A phenylalanine on a strand of the target, an AMMECR1 domain-containing protein from Euphyllophyta, lies where a strand and a helix of a 63-residue minibinder meet its surface.

Target sequence: MVSANKEMVVYCFDTLVSYYNNEEVPPPAFDDGQHPLFVTWKKAVNGGEPRLRGCIGTLEARWLVNGFKDYALNSALRDRRFPPIHAKELPSLECTVSVLTDYETGDNHLDWEVCVSSFWMLPCS

Starting binder: QPPLKKVKEVLVDVDEETNTAILTLIDEDGNEREVRLPVPSVKDAPENALKYALEALAIVRAQ

Backbone model:
Amino acid sequence: MVSANKEMVVYCFDTLVSYYNNEEVPPPAFDDGQHPLFVTWKKAVNGGEPRLRGCIGTLEARWLVNGFKDYALNSALRDRRFPPIHAKELPSLECTVSVLTDYETGDNHLDWEVCVSSFWMLPCS
Amino acid sequence: QPPLKKVKEVLVDVDEETNTAILTLIDEDGNEREVRLPVPSVKDAPENALKYALEALAIVRAQ
């Protein structure tokens, strides 16, 4: 059973960092699978509450490795409601991943599970 | 408005003044539909993006 985890969040950060460095993303440390998913970026400014900075996802089942790669960039760079995230913002970002583990959209939404994992780029020291 | 085709992508935003999640559903042809959902707390709306996306889709399909 696939569940949202730290390695997925790390892969989203790695994808964004690799994009800024014009490098290939390091290989993922999580098992692949086909699921709907979301990537959410929040940014903290001057010690304030983190605020939404980008949030795009898909209700189509996507292979998670390519899906997180695509949506880490979509949510960071292509969320038209916000300016693209710049590399200088990385230390202020929190990333949350969301994965649907039972993809059934009928009247019984209780047949599905949403799992989330959130991390900051620079863990508390 | 024409019915949405298969939804491929969803954007999630929040309105803190009205405690509202704002979902933009985008179908395979790029057609868009906005759904606004009252939520108990906008603080948690992005973490619940999948849940709200599914609710928004159900609302659009019921129309």

This residue, Phe38, touches binder Val10, Val12, Ala49, Leu50 and Ala53. Nearby, the binder's first strand pairs with the backbone of target Cys55 and Gly57. All structures are predicted, and every effect comes from comparing computed assessments of the interface, not from measurement. Each mutant is made from the template, the best design so far.

## L50A

Binder Leu50, in the second helix, touches target Pro36, Phe38, Ser98, Val99, Leu100 and Val114. The alanine mutant is predicted to bind more tightly and becomes the template. Ala50 keeps target Phe38 and Leu100 and adds Val116, while binder Leu54 reaches target Val114. A smaller residue may let the helix settle better.

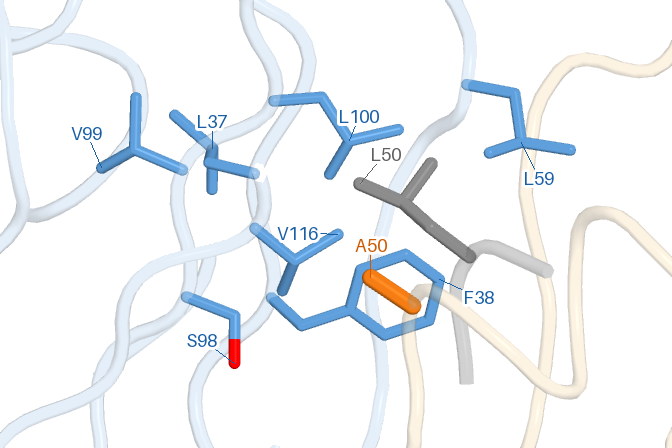
L50A near target Phe38 and Leu100, with the old side chain gray, the new one orange and target residues blue. Each close-up shows one of several predicted models, with close polar atoms joined by dashes; some don't hold up in repeat predictions, and the text doesn't count them.

## K6R and K51E

Binder Lys6 forms a salt bridge from a loop to target Glu60; helical Lys51 has no steady partner. Predicted binding tightens, and both replacements are kept. Arg6 retains the bridge and Glu51 meets target Val116, so either could be responsible.

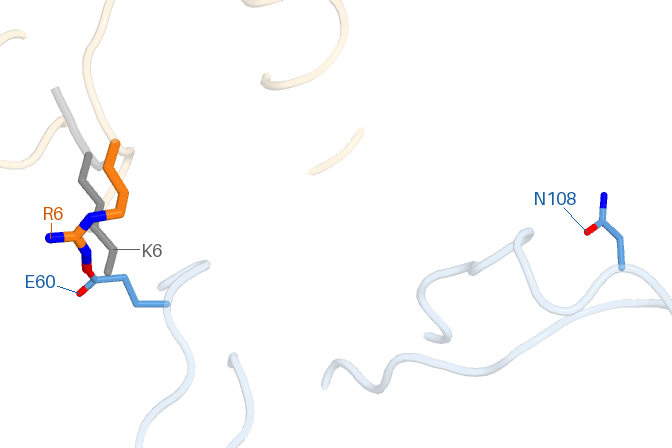
K6R beside target Glu60.

## K8T and P46L

Binder Lys8 touches target Thr58 and Glu60, while Pro46, in the first helix, touches target Thr40, Lys42 and Leu52. This mutant is predicted to bind more tightly and is carried forward. Thr8 keeps the backbone hydrogen bond to target Thr58, and Leu46 rests on target Lys42 and Leu52. Better nonpolar packing may outweigh the polar links lost at target Lys42.

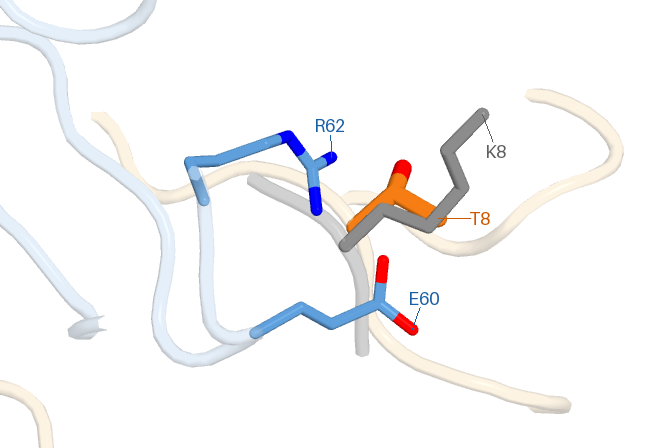
K8T near target Glu60 and Arg62.

## D13W and E51D

Binder Asp13 forms a salt bridge with target Arg81; Glu51 now lacks a steady contact. Modelled binding is weaker, so the template stands. Trp13 lies against target Arg81 and Phe82, and Asp51 against target Val114, which perhaps fails to repay the lost charge pair.

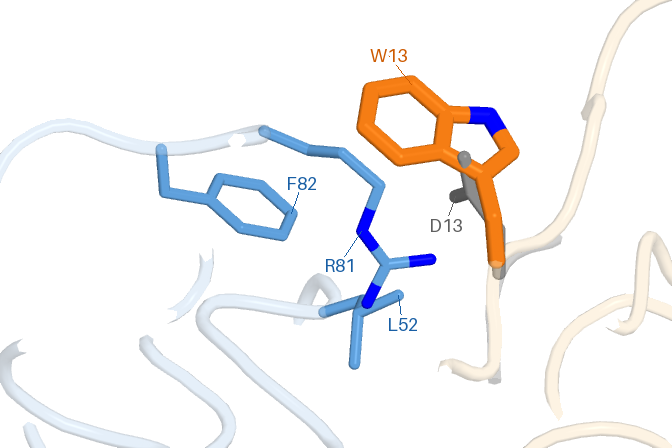
D13W near target Arg81 and Phe82.

## L11Q and V12D

On the pairing strand, binder Leu11 touches target Ile56, and Val12 touches target Phe38 and Cys55. The mutant is predicted to bind far more weakly. Backbone bonds persist, but Gln11 only grazes the target and Asp12 loses the phenylalanine. This stretch probably needs nonpolar side chains.

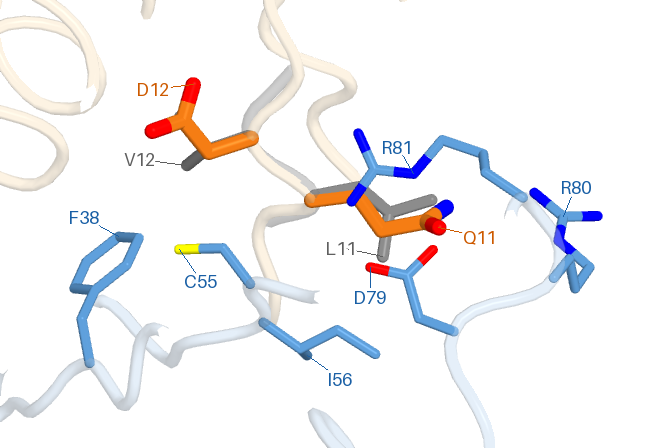
V12D and L11Q near target Phe38, Cys55 and Ile56.

## E9M, K43N, E47D and L54R

Binder Glu9 hydrogen-bonds to target Tyr71, Lys43 brushes target Glu49, Glu47 has no steady partner, and Leu54 touches target Leu59 and Leu100. Tighter binding is predicted, and all four replacements enter the template. Met9 meets target Ile56, Asn43 and Asp47 form a hydrogen bond and a salt bridge to target Lys42, and Arg54 keeps target Leu100. Engaging the lysine may help, though this mutant cannot separate the effects.

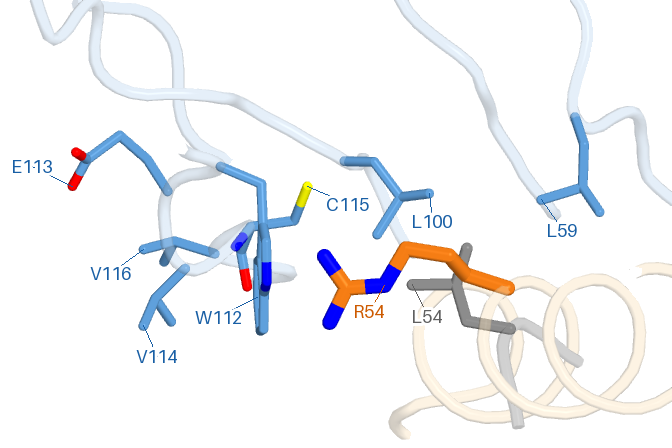
L54R near target Leu59, Leu100 and Glu113.

## R54L

Binder Arg54, resting on target Leu100, reverts to leucine. The reversion is predicted to bind more weakly, so arginine stays. Leu54 touches target Leu59, Leu100 and Val114, but binder Leu46 loses target Thr40 and binder Ala49 loses target Phe38. Arginine may favor a better seating of the whole binder.

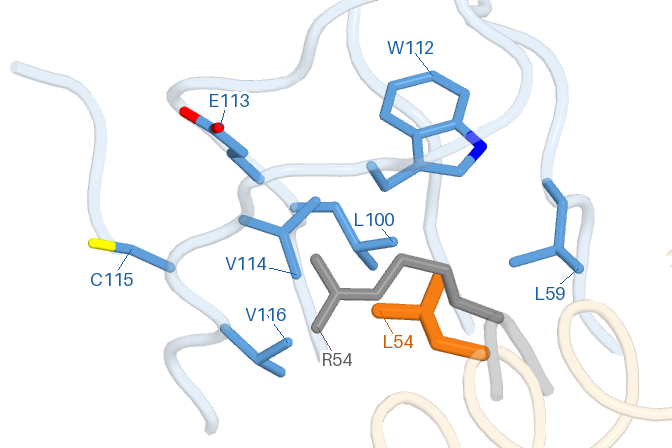
R54L near target Leu59, Leu100 and Val114.

## V10L, N48L, E51H and R54M

Binder Val10 touches target Phe38 and Leu59, and Arg54 touches target Leu100; Asn48 and Glu51 make only glancing contacts. Predicted binding is much weaker. Leu10 adds target Thr58, Met54 adds target Leu59 and Val114, and Leu48 and His51 touch little. Binder backbone bonds to target Thr40 and Ser98 disappear, suggesting a shift that cannot be assigned to one replacement.

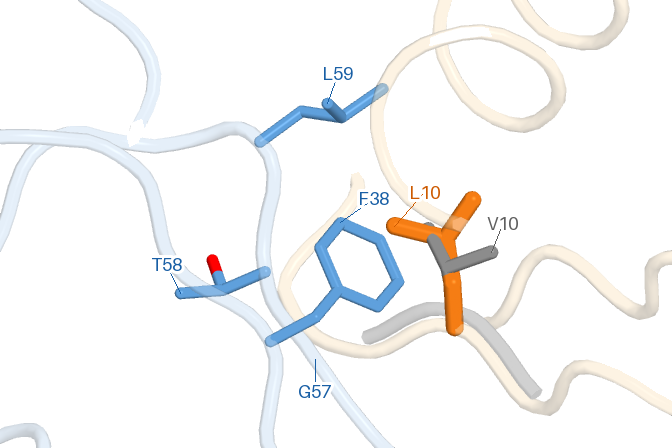
V10L near target Phe38, Thr58 and Leu59.

## R6K, L46S, A50M and E51Y

Binder Arg6 pairs with target Glu60, Leu46 covers target Thr40, Lys42 and Leu52, Ala50 meets target Phe38, Ser98 and Leu100, and Glu51 skims the surface. Together the replacements weaken predicted binding. Met50 spreads over more of the target and Tyr51 reaches target Trp112, but Lys6 loses the salt bridge and Ser46 hardly makes contact. Those losses may outweigh the added packing.

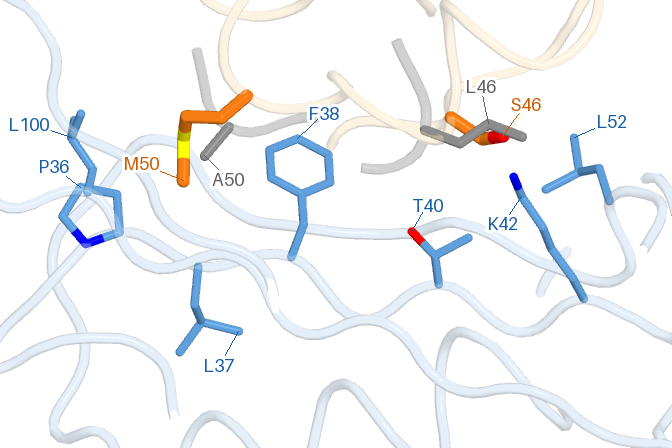
A50M and L46S near target Phe38, Lys42 and Leu52.

## L46R and R54Y

Binder Leu46 occupies the patch around target Leu52, and Arg54 touches target Leu100. This pair is predicted to bind far more weakly. Arg46 approaches target Arg51, Tyr54 moves to target Val114, and binder Val12 loses its backbone bond to target Cys55. Repulsion between the arginines plausibly contributes.

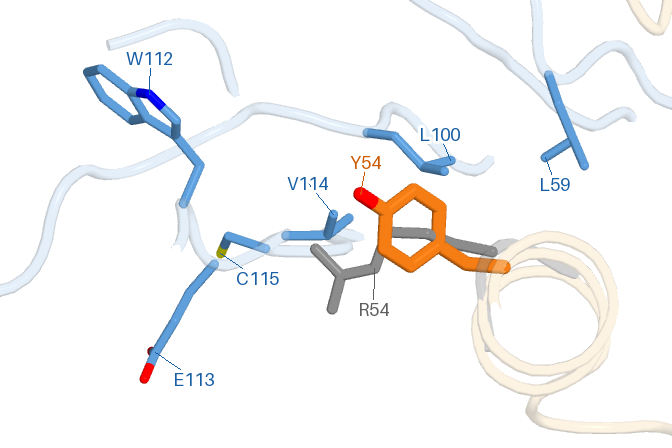
R54Y near target Leu100 and Val114.

## L11G, E16R, E51D and L57I

Binder Leu11 touches target Ile56 and Arg80, Glu16 pairs with target Arg51, Glu51 makes little contact, and Leu57 touches target Leu59. Far weaker binding is predicted. The mutant cannot be placed reliably on the target, so its contacts are unknown. Glycine may loosen the strand, and Arg16 may repel its former partner.

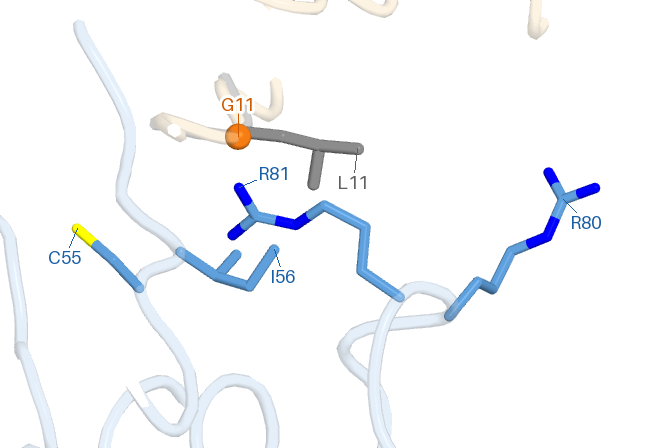
L11G near target Ile56 and Arg80.

## E32Q and L57V

Binder Glu32, on the third strand, forms a salt bridge with target Arg80, while Leu57 leans on target Leu59. The mutant is expected to bind more weakly. Val57 keeps its partner but Gln32 does not, making the lost charge pair a likely contributor.

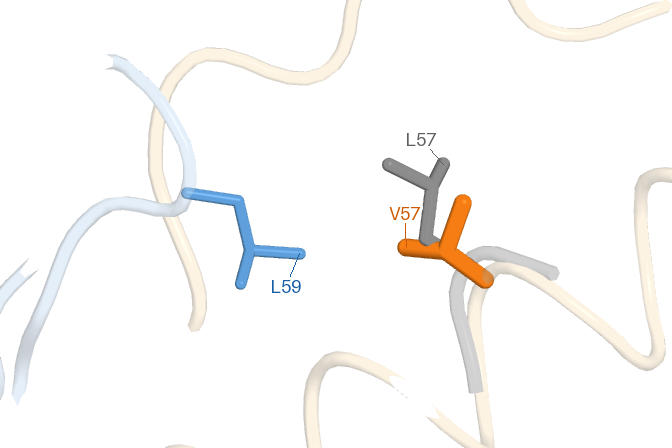
L57V beside target Leu59.

## R6L and L46F

Binder Arg6 bridges to target Glu60, and Leu46 lies on target Thr40, Lys42 and Leu52. Binding weakens in the prediction. Phe46 adds target Cys55, but Leu6 cannot form a salt bridge, and binder Asp47 loses its bridge to target Lys42. The extra bulk apparently does not compensate.

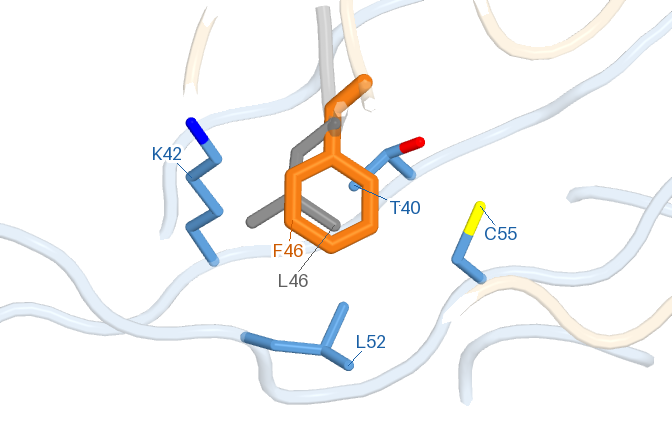
L46F near target Lys42, Leu52 and Cys55.

## L46H and A49S

Binder Leu46 sits on the same patch, and Ala49 touches target Phe38. These replacements give much weaker predicted binding. His46 keeps target Lys42 and Leu52 but loses Thr40, while Ser49 stays against the phenylalanine. More polar side chains probably suit these surfaces poorly.

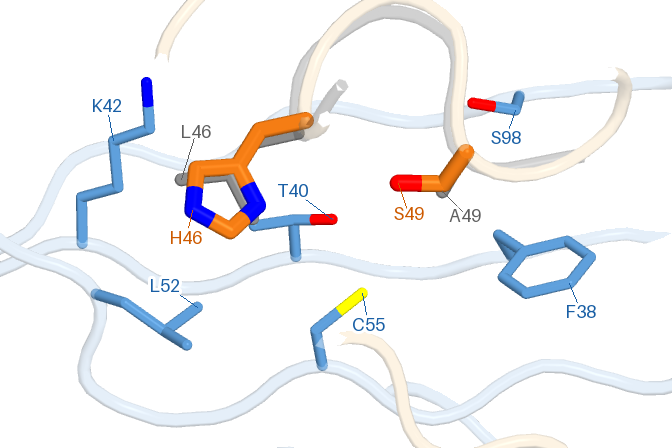
L46H and A49S near target Phe38, Thr40 and Leu52.

## V14M and D47E

Binder Val14 grazes target Leu52, and Asp47 pairs with target Lys42. The mutant is predicted to bind far more weakly. Met14 presses on target Leu52, while Glu47 trades the salt bridge for backbone hydrogen bonds with target Ser98 and Ser118. Binder Leu46 and Ala50 lose their own backbone bonds to the target, so the longer side chains may displace the helices.

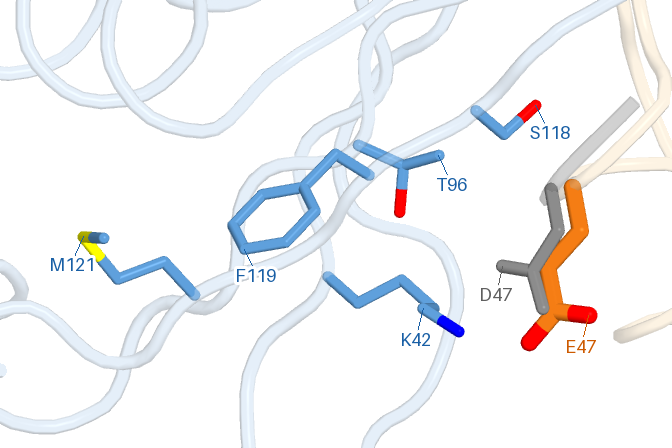
D47E near target Lys42 and Ser118.

## R6K and L46H

Binder Arg6 pairs with target Glu60; Leu46 contacts target Thr40, Lys42 and Leu52. Computed binding is far weaker. Lys6 loses the salt bridge, His46 loses target Thr40, and strand pairing frays at target Cys55. Both His46 mutants fare badly, which suggests a poor fit, although neither isolates it.

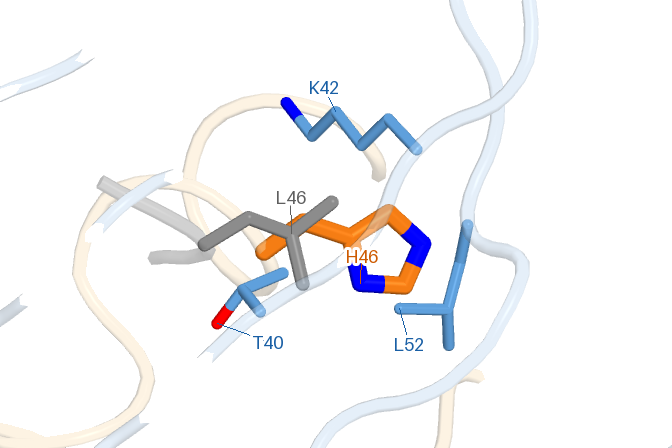
L46H near target Thr40, Lys42 and Leu52.

## V7R, T8L, N43Y and R54Y

Binder Val7 brushes target Glu60, Thr8 and Asn43 hydrogen-bond to target Thr58 and Lys42 respectively, and Arg54 touches target Leu100. The prediction is for much weaker binding. Leu8 keeps its backbone bond, Tyr43 bonds to the backbone of target Pro50, and Tyr54 shifts to target Leu110. Arg7 meets target Glu60 as binder Arg6 loses it, so the two arginines may compete.

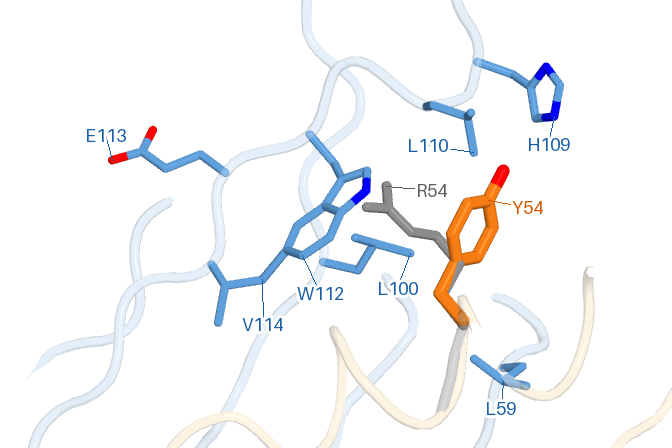
R54Y near target Leu100 and Leu110.

## The design and its site

The best design is the mutant that adds E9M, K43N, E47D and L54R to the earlier L50A, K6R, K51E, K8T and P46L. It is predicted to bind far more tightly than the starting binder, with a confidently modelled interface.

Final binder: QPPLKRVTMVLVDVDEETNTAILTLIDEDGNEREVRLPVPSVNDALDNAAEYAREALAIVRAQ

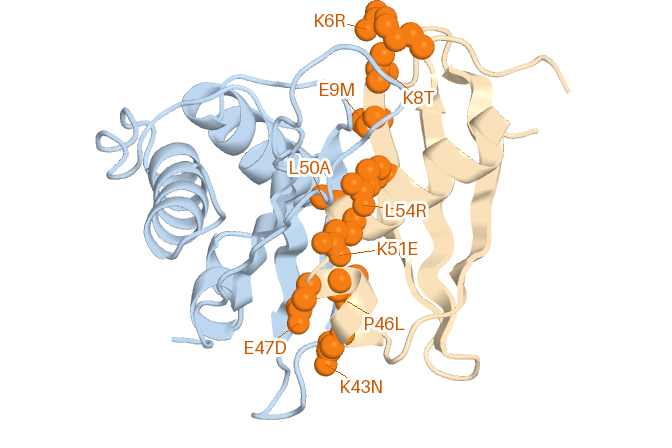
The final complex, with the target pale blue, the binder pale orange and side chains that differ from the start as orange spheres.

The predictions favor a binder strand paired with target Cys55 and Gly57, carrying nonpolar Val10, Leu11 and Val12. They also favor a helix that presents small residues, binder Ala49, Ala50 and Ala53, to target Phe38, with binder Leu57 on target Leu59. Only two preferences rest on single replacements: alanine over leucine at binder position 50, and arginine over leucine at 54.

Combined replacements point to leucine at binder position 46 and to complementary charges around the nonpolar center. Binder Arg6, Asp13, Glu16, Glu32 and Asp47 pair with target Glu60, Arg81, Arg51, Arg80 and Lys42, respectively. The predictions disfavor breaking these pairs, stripping nonpolar side chains from the middle of the strand, and placing polar, positive or aromatic residues at position 46. Added bulk is a poor trade when it costs existing salt bridges or backbone bonds.